# Reading an antibody interface on a nucleotidyl transferase domain protein

The starting design is an antibody Fv set against a polymerase nucleotidyl transferase domain-containing protein from Eubacteriales. All structures and outcomes here come from a prediction model, and real binding may differ.

Target: MPQTSNRVNEIVRQYLSALSQNGVPIQAAYLFGSQAKGTAGPYSDIDLIVISKAFKDMPQWRRWEILGDALAEVMEPIEVRGYTPEEIDQAQKQRAGFLYEILSGPETVEYRL

Starting design: VH: QVQLLESGAVLARPGTSVKISCKASGFDFIKGAYHWVKQRPGQGLEWIGGNNIEYDKTMYDPKFQGRVTITADTSTSTVFMELSSLRSEDTAVYYCARVENASFGYWGQGTLVTVSS VL: DIQMTQSPSSLSASVGDRVTITCKASQDLRNFLSWYQQKPEKAPKSLIYYASRLADGVPSRFSGSGSGTDYTLTISSLQPEDFATYYCLQSRSVLWTFGGGTKVEIK

Computed backbone of the complex, before any changes:
């Protein structure tokens, strides 16, 4: 069994499905933080990054609205951030910063759709 | 036309239970999340909990955990809230509300529950 | 759990006045804050969502502002129908929390 629980995996997939149903194409998602490390308590947030072409040229406040609508629907304690594929590529090339550290983390779990 | 229509007022005795309903009309019920809000006479609004219908997920404020049960019936597009072991401080109006835009976009008319000996 | 402090708890104002009501949160809400109006013996009505977005049918004299932990509802020119109680709501966490309410009364 992976260190990430079946419950957490199902919650992540439900959230990504809600985003897709709202018209947000998902290229990938990454689970990180305590849930990915297996150190989460019973009320720990689920730390998630979502990659979508829909965020292109989109300011952060609009990304928060899109991501938050789906959160309010699924009612799960998810801390989510949205990035474009280009922002992911740039972080990988720079090999530095928050996003790179998450993507290179040995316990980070990737979801593909 | 969309509507949340709640069941009628209830007079109950301490120690008993009450179950109130909220029928959603004109919505895509399966895609909805429905919450319950308490308001004691002359007091503010208090969040009780909510339910996402599609994923059958329910959350409660810890103050109500163990005494409140929120359920749904998809065949009638109706959400229910049951409150057990009633006390006098449970005398309140209970609103159902439908989530939109990470907020309460639609509200029922409220159900008065009166708990008295 | 996110605590919400709404102020003032009540205020008196005249028609035409500018009214401001504030909510402070114990944590960053990322603009997941909404405002509601409630008249006596009526259900609450949505005014503002995402901190600053007007709900459908709400007059433009209502506006929301703020970010982080500090949010404000403004009524630019108070009308007779605006005498009511106003509530903020945080929806950032899975456990939602109302502010304590602000009763706006005729001076």
């Amino acid at each position: 069994m992976p260190q990430t629980s079946n419950r957490v995996n199902e919650i992540v997939r439900q959230y990504l499905s809600a985003l897709s149903q709202n018209g947000v194409p998902i290229q990938a998602a990454y689970l990180f933080g305590s849930q990915a490390k297996g150190t989460a308590g019973p009320y720990s947030d689920i730390d998630l990054i979502v990659i979508s072409k829909a965020f292109k040229d989109m300011p952060q406040w609009r990304r928060w609205e899109i991501l938050g609508d789906a959160l309010a629907e699924v009612m799960e304690p998810i801390e989510v951030r949205g990035y474009t594929p280009e922002e992911i590529d740039q972080a990988q090339k720079q090999r530095a910063g928050f996003l790179y550290e998450i993507l290179s983390g040995p316990e980070t779990v990737e979801y593909r759709l | 036309q969309v509507q949340l229509l709640e069941s009628g007022a209830v007079l109950a005795r301490p120690g008993t239970s009450v179950k109130i309903s909220c029928k959603a009309s004109g919505f895509d019920f399966i895609k909805g999340a429905y919450h319950w809000v308490k308001q004691r006479p002359g007091q503010g609004l208090e969040w009780i909990g909510g339910n996402n219908i599609e994923y059958d997920k329910t959350m409660y404020d810890p103050k109500f955990q163990g005494r409140v049960t929120i359920t749904a019936d998809t065949s009638t597009s109706t959400v229910f809230m049951e409150l057990s072991s009633l006390r006098s401080e449970d005398t309140a109006v209970y609103y159902c509300a439908r989530v939109e835009n990470a907020s309460f976009g639609y509200w029922g008319q409220g159900t008065l529950v009166t708990v008295s000996s | 759990d996110i605590q919400m402090t709404q102020s003032p708890s009540s205020l008196s104002a005249s028609v035409g006045d500018r009214v401001t009501i504030t909510c402070k949160a114990s944590q960053d809400l990322r603009n997941f804050l909404s405002w509601y109006q409630q008249k006596p013996e009526k259900a609450p009505k949505s005014l503002i969502y995402y901190a600053s977005r007007l709900a459908d049918g709400v007059p433009s004299r209502f506006s929301g502002s703020g970010s982080g932990t500090d949010y404000t509802l403004t009524i630019s020119s108070l009308q007779p129908e605006d005498f009511a109680t106003y509530y903020c709501l945080q929806s950032r966490s899975v456990l939602w929390t109302f502010g304590g309410g602000t009763k706006v009364e005729i001076k």

Residues are numbered sequentially along each chain. The Fv sits across target helices and an adjoining loop and strand, a surface rich in acidic residues. The heavy chain reaches target Q14, Q21 and E73 through E76. The light chain covers target W64, E65, G68, D69 and A72, and extends to the M75 loop and E79.

Each round edits the reference, meaning the best design so far, and is compared with it.

## Round 1

Does the variant with heavy-chain Y55→R and light-chain F32→L bind less well than the starting design?

Prediction: No, it binds better and becomes the reference.

In CDR-H2, Y55 lay against target Q14 and V74, with a hydrogen bond to the Q14 backbone. Arginine hydrogen-bonds to Q14 and the V74 backbone, and its positive charge adds a salt bridge to E76. In CDR-L1, leucine keeps the phenylalanine's contact with target G68 but gives up W64. The salt bridge may help, though the two edits cannot be separated.

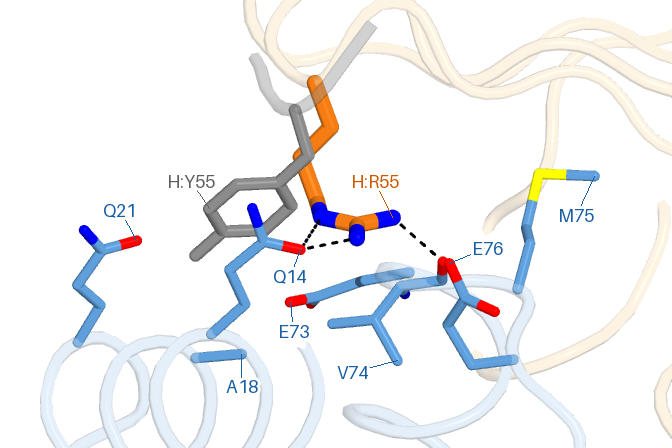
Heavy-chain Y55→R near target Q14, V74 and E76, with the old side chain gray, the new one orange and target residues blue. Here and below, any dashes link polar atoms that lie close in one sampled model; a bond that most other predictions lack is treated as absent in the text.

## Round 2

Do heavy-chain N52→V and light-chain L32→V leave binding intact?

Prediction: No, they impair it.

N52 in CDR-H2 hydrogen-bonds to the backbone of target E73. Valine rests against E73 and M75, but its side chain cannot make that bond. At light-chain 32, the shorter valine loses G68. Either loss could matter.

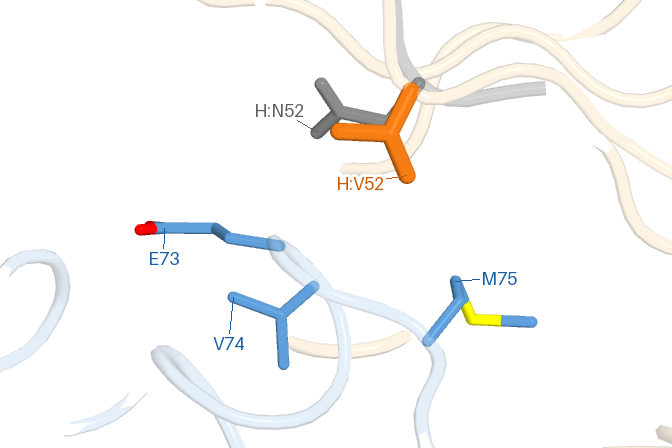
Heavy-chain N52→V beside target E73, V74 and M75.

## Round 3

Does the Fv bind better with heavy-chain N51→E and light-chain Y50→R?

Prediction: No, far worse.

Heavy-chain N51 only grazes target M75, while Y50 in CDR-L2 lies against E65. The variant has no reliable placement, so its contacts cannot be read. Adding a carboxylate near an acidic surface and removing an aromatic ring are both plausible costs.

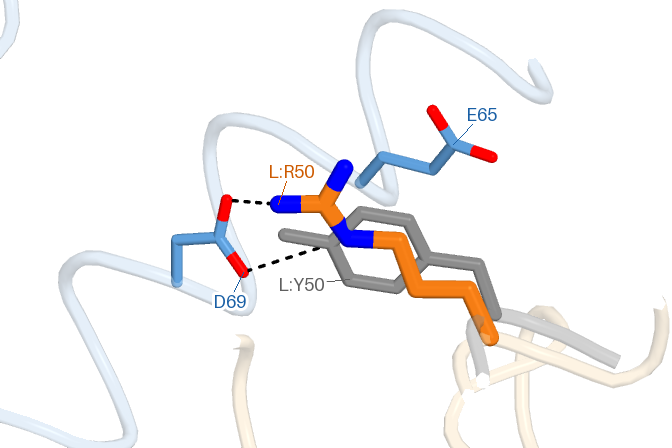
Light-chain Y50→R with target E65 and D69.

## Round 4

Does light-chain Y50→V alone weaken binding relative to the reference?

Prediction: Yes, greatly.

Valine still touches target E65 and also meets W61. However, light-chain R53 loses its salt bridge to E65, and light-chain R30 its hydrogen bond to the V80 backbone. The tyrosine may help seat the light chain so that these bonds can form.

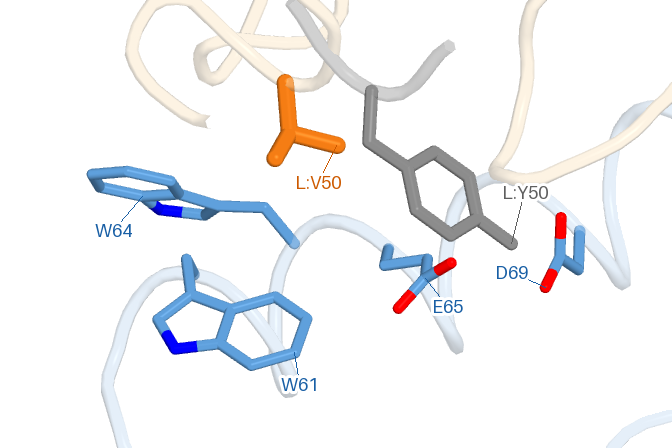
Light-chain Y50→V among target W61, W64, E65 and D69.

## Round 5

Does heavy-chain K57→L leave binding intact?

Prediction: No, it impairs binding.

This CDR-H2 lysine lies along target M75 and E76 and pairs its charge with E76. Leucine touches V74 instead. A hydrophobic contact seems a poor trade for that salt bridge.

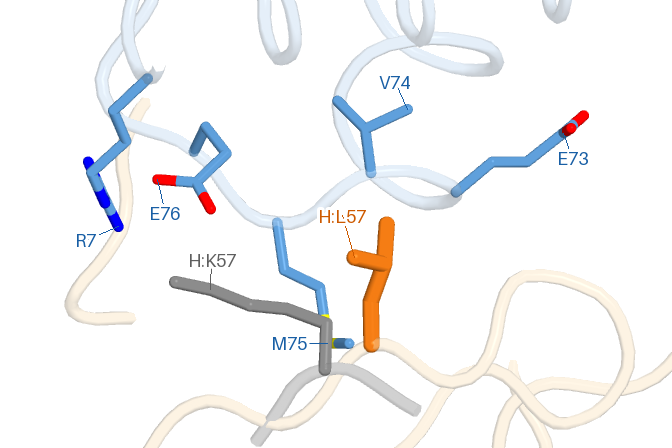
Heavy-chain K57→L near target V74, M75 and E76.

## Round 6

Is binding stronger with heavy-chain R55→Q and light-chain L32→G?

Prediction: No, it is far weaker.

Glutamine lacks the charge that R55 offers target E76, and glycine removes the side chain covering G68. The Fv no longer settles into a dependable position, and neither edit can be singled out.

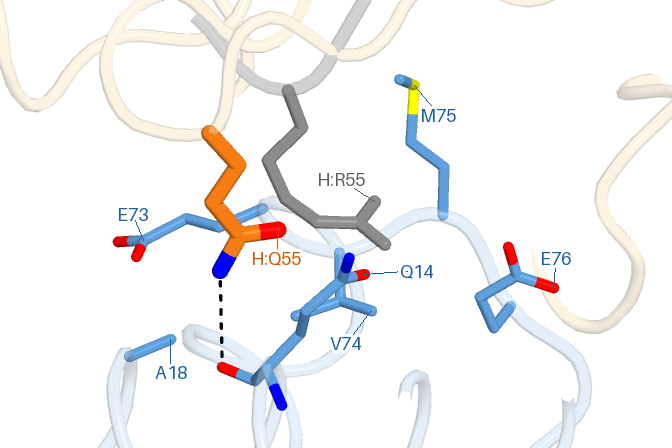
Heavy-chain R55→Q with target Q14, V74 and E76.

## Round 7

Does the light-chain Y50→K variant bind less well than the reference?

Prediction: Yes, less well.

Lysine keeps the contact with target E65 and adds a salt bridge to D69, but the backbone of heavy-chain A102 loses its hydrogen bond to D69. Alongside the valine and arginine variants, this suggests that tyrosine's broad ring suits the site better than a small or positive side chain.

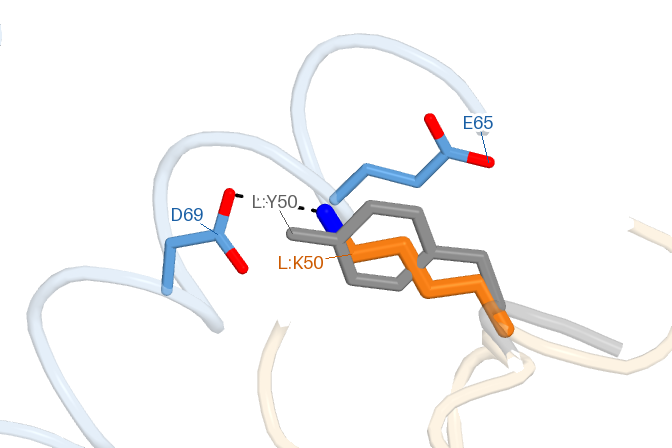
Light-chain Y50→K beside target E65 and D69.

## Round 8

Does binding hold up under heavy-chain N52→D and light-chain V94→L?

Prediction: No, it suffers badly.

No trustworthy pose emerges. Aspartate lacks the amide hydrogen that N52 can donate to the target E73 backbone, and brings negative charge near that glutamate. Leucine changes the shape of the CDR-L3 residue resting on M75 and E76. Either could be responsible.

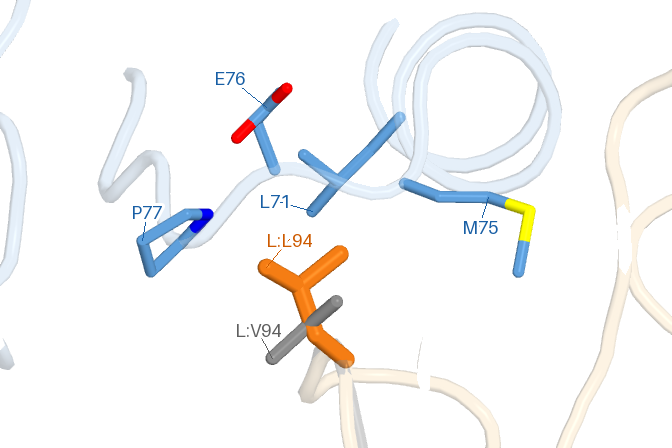
Light-chain V94→L near target L71, M75, E76 and P77, with the variant laid onto the earlier design's pose.

## Round 9

Does the Fv bind better with light-chain R30→G?

Prediction: No, far worse.

R30 in CDR-L1 lies against target W64 and hydrogen-bonds to the V80 backbone, while glycine hardly reaches W64. Those contacts apparently outweigh any repulsion between the arginine and nearby target R81, though glycine may also loosen the loop.

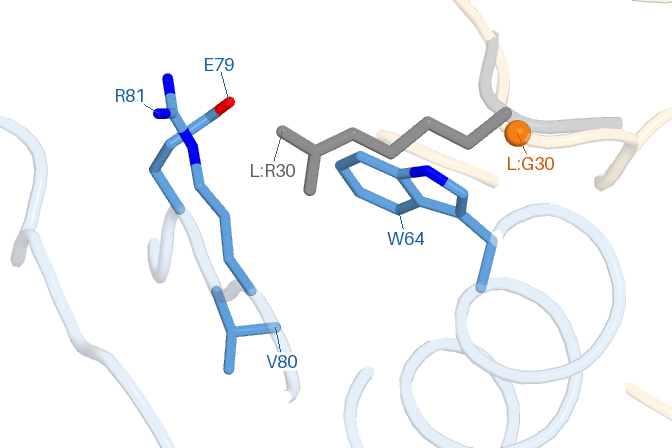
Light-chain R30→G with target W64, E79, V80 and R81.

## Round 10

Does the light-chain V94→I variant bind less well than the reference?

Prediction: No, it binds better and becomes the reference.

Isoleucine touches the same target residues, M75 and E76. It keeps valine's branching near the backbone and adds a carbon, which may fill the space more snugly. Heavy-chain R55 also shifts, leaving V74 and gaining contact with A18, a hydrogen bond to Q21 and a salt bridge to E73.

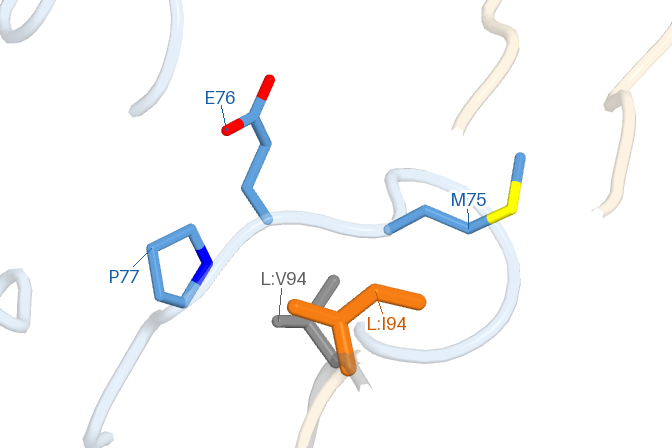
Light-chain V94→I against target M75, E76 and P77.

## Round 11

Do heavy-chain H35→N and light-chain R53→T leave binding intact?

Prediction: No, they impair it severely.

Heavy-chain 35 only brushes target M75 with either residue. In CDR-L2, threonine gives up the R53 salt bridge to E65, and heavy-chain R55 loses its bonds to Q21 and E73. These losses offer a likely explanation, although the H35 edit may contribute.

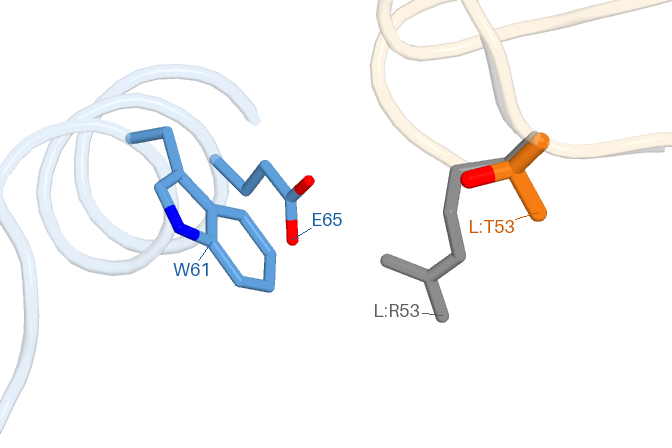
Light-chain R53→T near target W61 and E65.

## Round 12

Does the Fv bind better with heavy-chain N101→K and light-chain R92→K?

Prediction: Yes, better, and both edits enter the reference.

In CDR-H3, position 101 remains at the fringe of target D69. In CDR-L3, K92 keeps the salt bridge to E79. The contacts do not explain the gain, though added positive charge could suit this acidic surface.

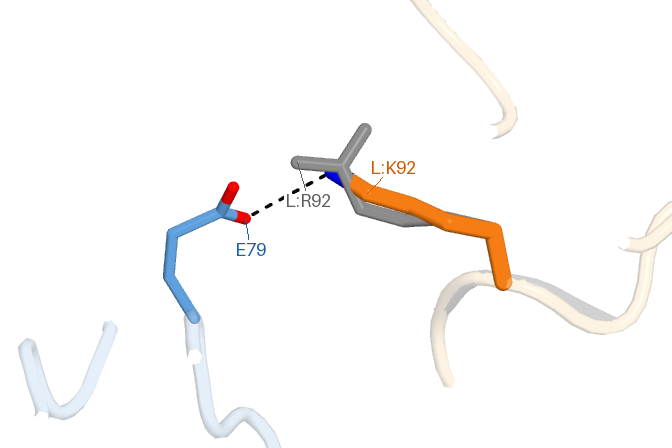
Light-chain R92→K beside target E79.

## Round 13

Does heavy-chain G50→I weaken binding relative to the reference?

Prediction: Yes, greatly.

Glycine in CDR-H2 scarcely meets target M75. Isoleucine presses against it, but heavy-chain K57 and M59 both lose their hold on M75, and K57 no longer lies along E76. The added bulk probably crowds a space the methionine needs.

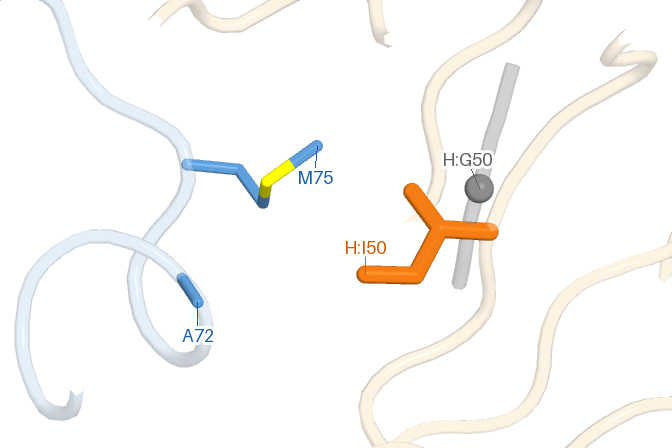
Heavy-chain G50→I near target A72 and M75.

## Round 14

Do heavy-chain R55→Y and light-chain I94→V, both starting residues, leave binding intact?

Prediction: No, they impair it.

Tyrosine rests on target Q14, E73 and V74 without the arginine's hydrogen bond to Q21 or salt bridge to E73. Valine keeps M75 and E76 and adds P77. The outcome agrees with rounds 1 and 10, but does not isolate position 55.

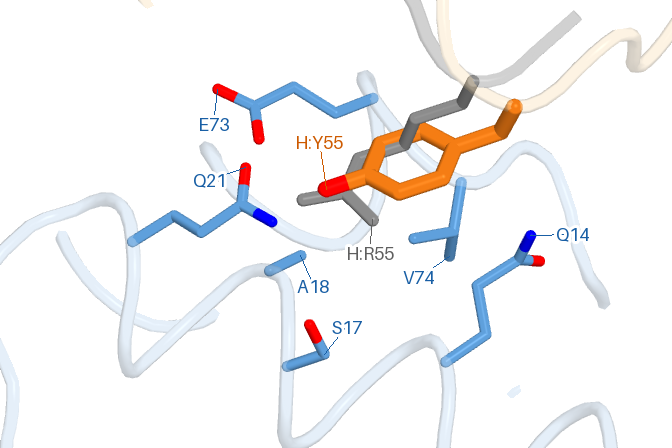
Heavy-chain R55→Y among target Q14, A18, Q21, E73 and V74.

## Round 15

Is binding stronger with heavy-chain K101→R and light-chain N31→D?

Prediction: No, it is far weaker.

Position 101 still only skims target D69. In CDR-L1, N31 grazes W61, and aspartate grazes W61 and W64. Such faint contacts leave the drop unexplained, though a new negative charge may be unwelcome here.

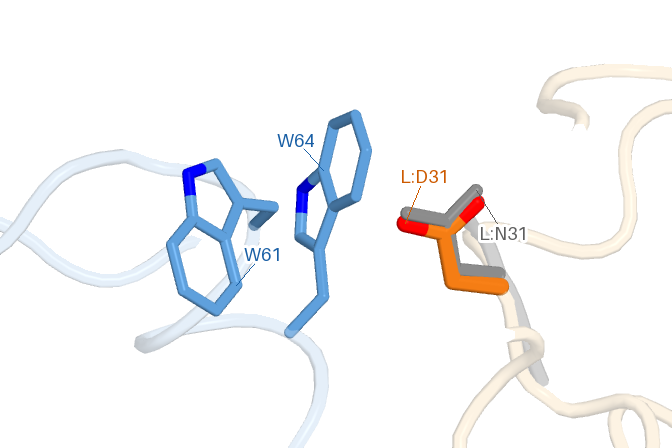
Light-chain N31→D near target W61 and W64.

## The best design

The round 12 design is the overall best, predicted to bind far better than the start, with a confidently modelled interface. It carries heavy-chain Y55→R and N101→K, and light-chain F32→L, R92→K and V94→I.

Final design: VH: QVQLLESGAVLARPGTSVKISCKASGFDFIKGAYHWVKQRPGQGLEWIGGNNIERDKTMYDPKFQGRVTITADTSTSTVFMELSSLRSEDTAVYYCARVEKASFGYWGQGTLVTVSS VL: DIQMTQSPSSLSASVGDRVTITCKASQDLRNLLSWYQQKPEKAPKSLIYYASRLADGVPSRFSGSGSGTDYTLTISSLQPEDFATYYCLQSKSILWTFGGGTKVEIK

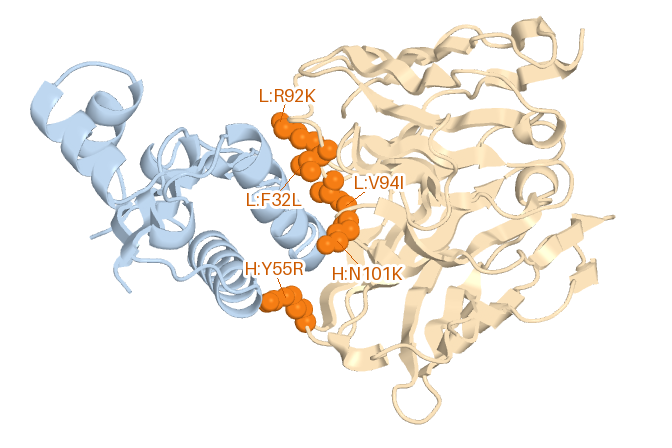
The whole final complex, with the target pale blue, the binder pale orange and side chains that differ from the start as orange spheres.

## What this target wants

The predictions favor positive side chains facing the target's glutamates: heavy-chain R55 at E73, heavy-chain K57 at E76, light-chain R53 at E65, and light-chain K92 and R30 at E79. R30 also needs its reach to meet W64 and the V80 backbone. Heavy-chain N52 supplies a neutral hydrogen bond to the E73 backbone.

Shape matters too. The models favor tyrosine at light-chain 50, against target E65 and D69, even over a lysine that forms a salt bridge. Target M75 is best served by light-chain I94 and heavy-chain M59, with glycine at heavy-chain 50 leaving room. Light-chain L32 and W96 cover the small target residues G68 and A72.

The predictions argue against bulk at heavy-chain 50 and against stripping the charge from heavy-chain 57 or the side chain from light-chain 30. Shrinking light-chain 32 and adding acidic residues also look unfavorable, though those edits only ever came paired with others.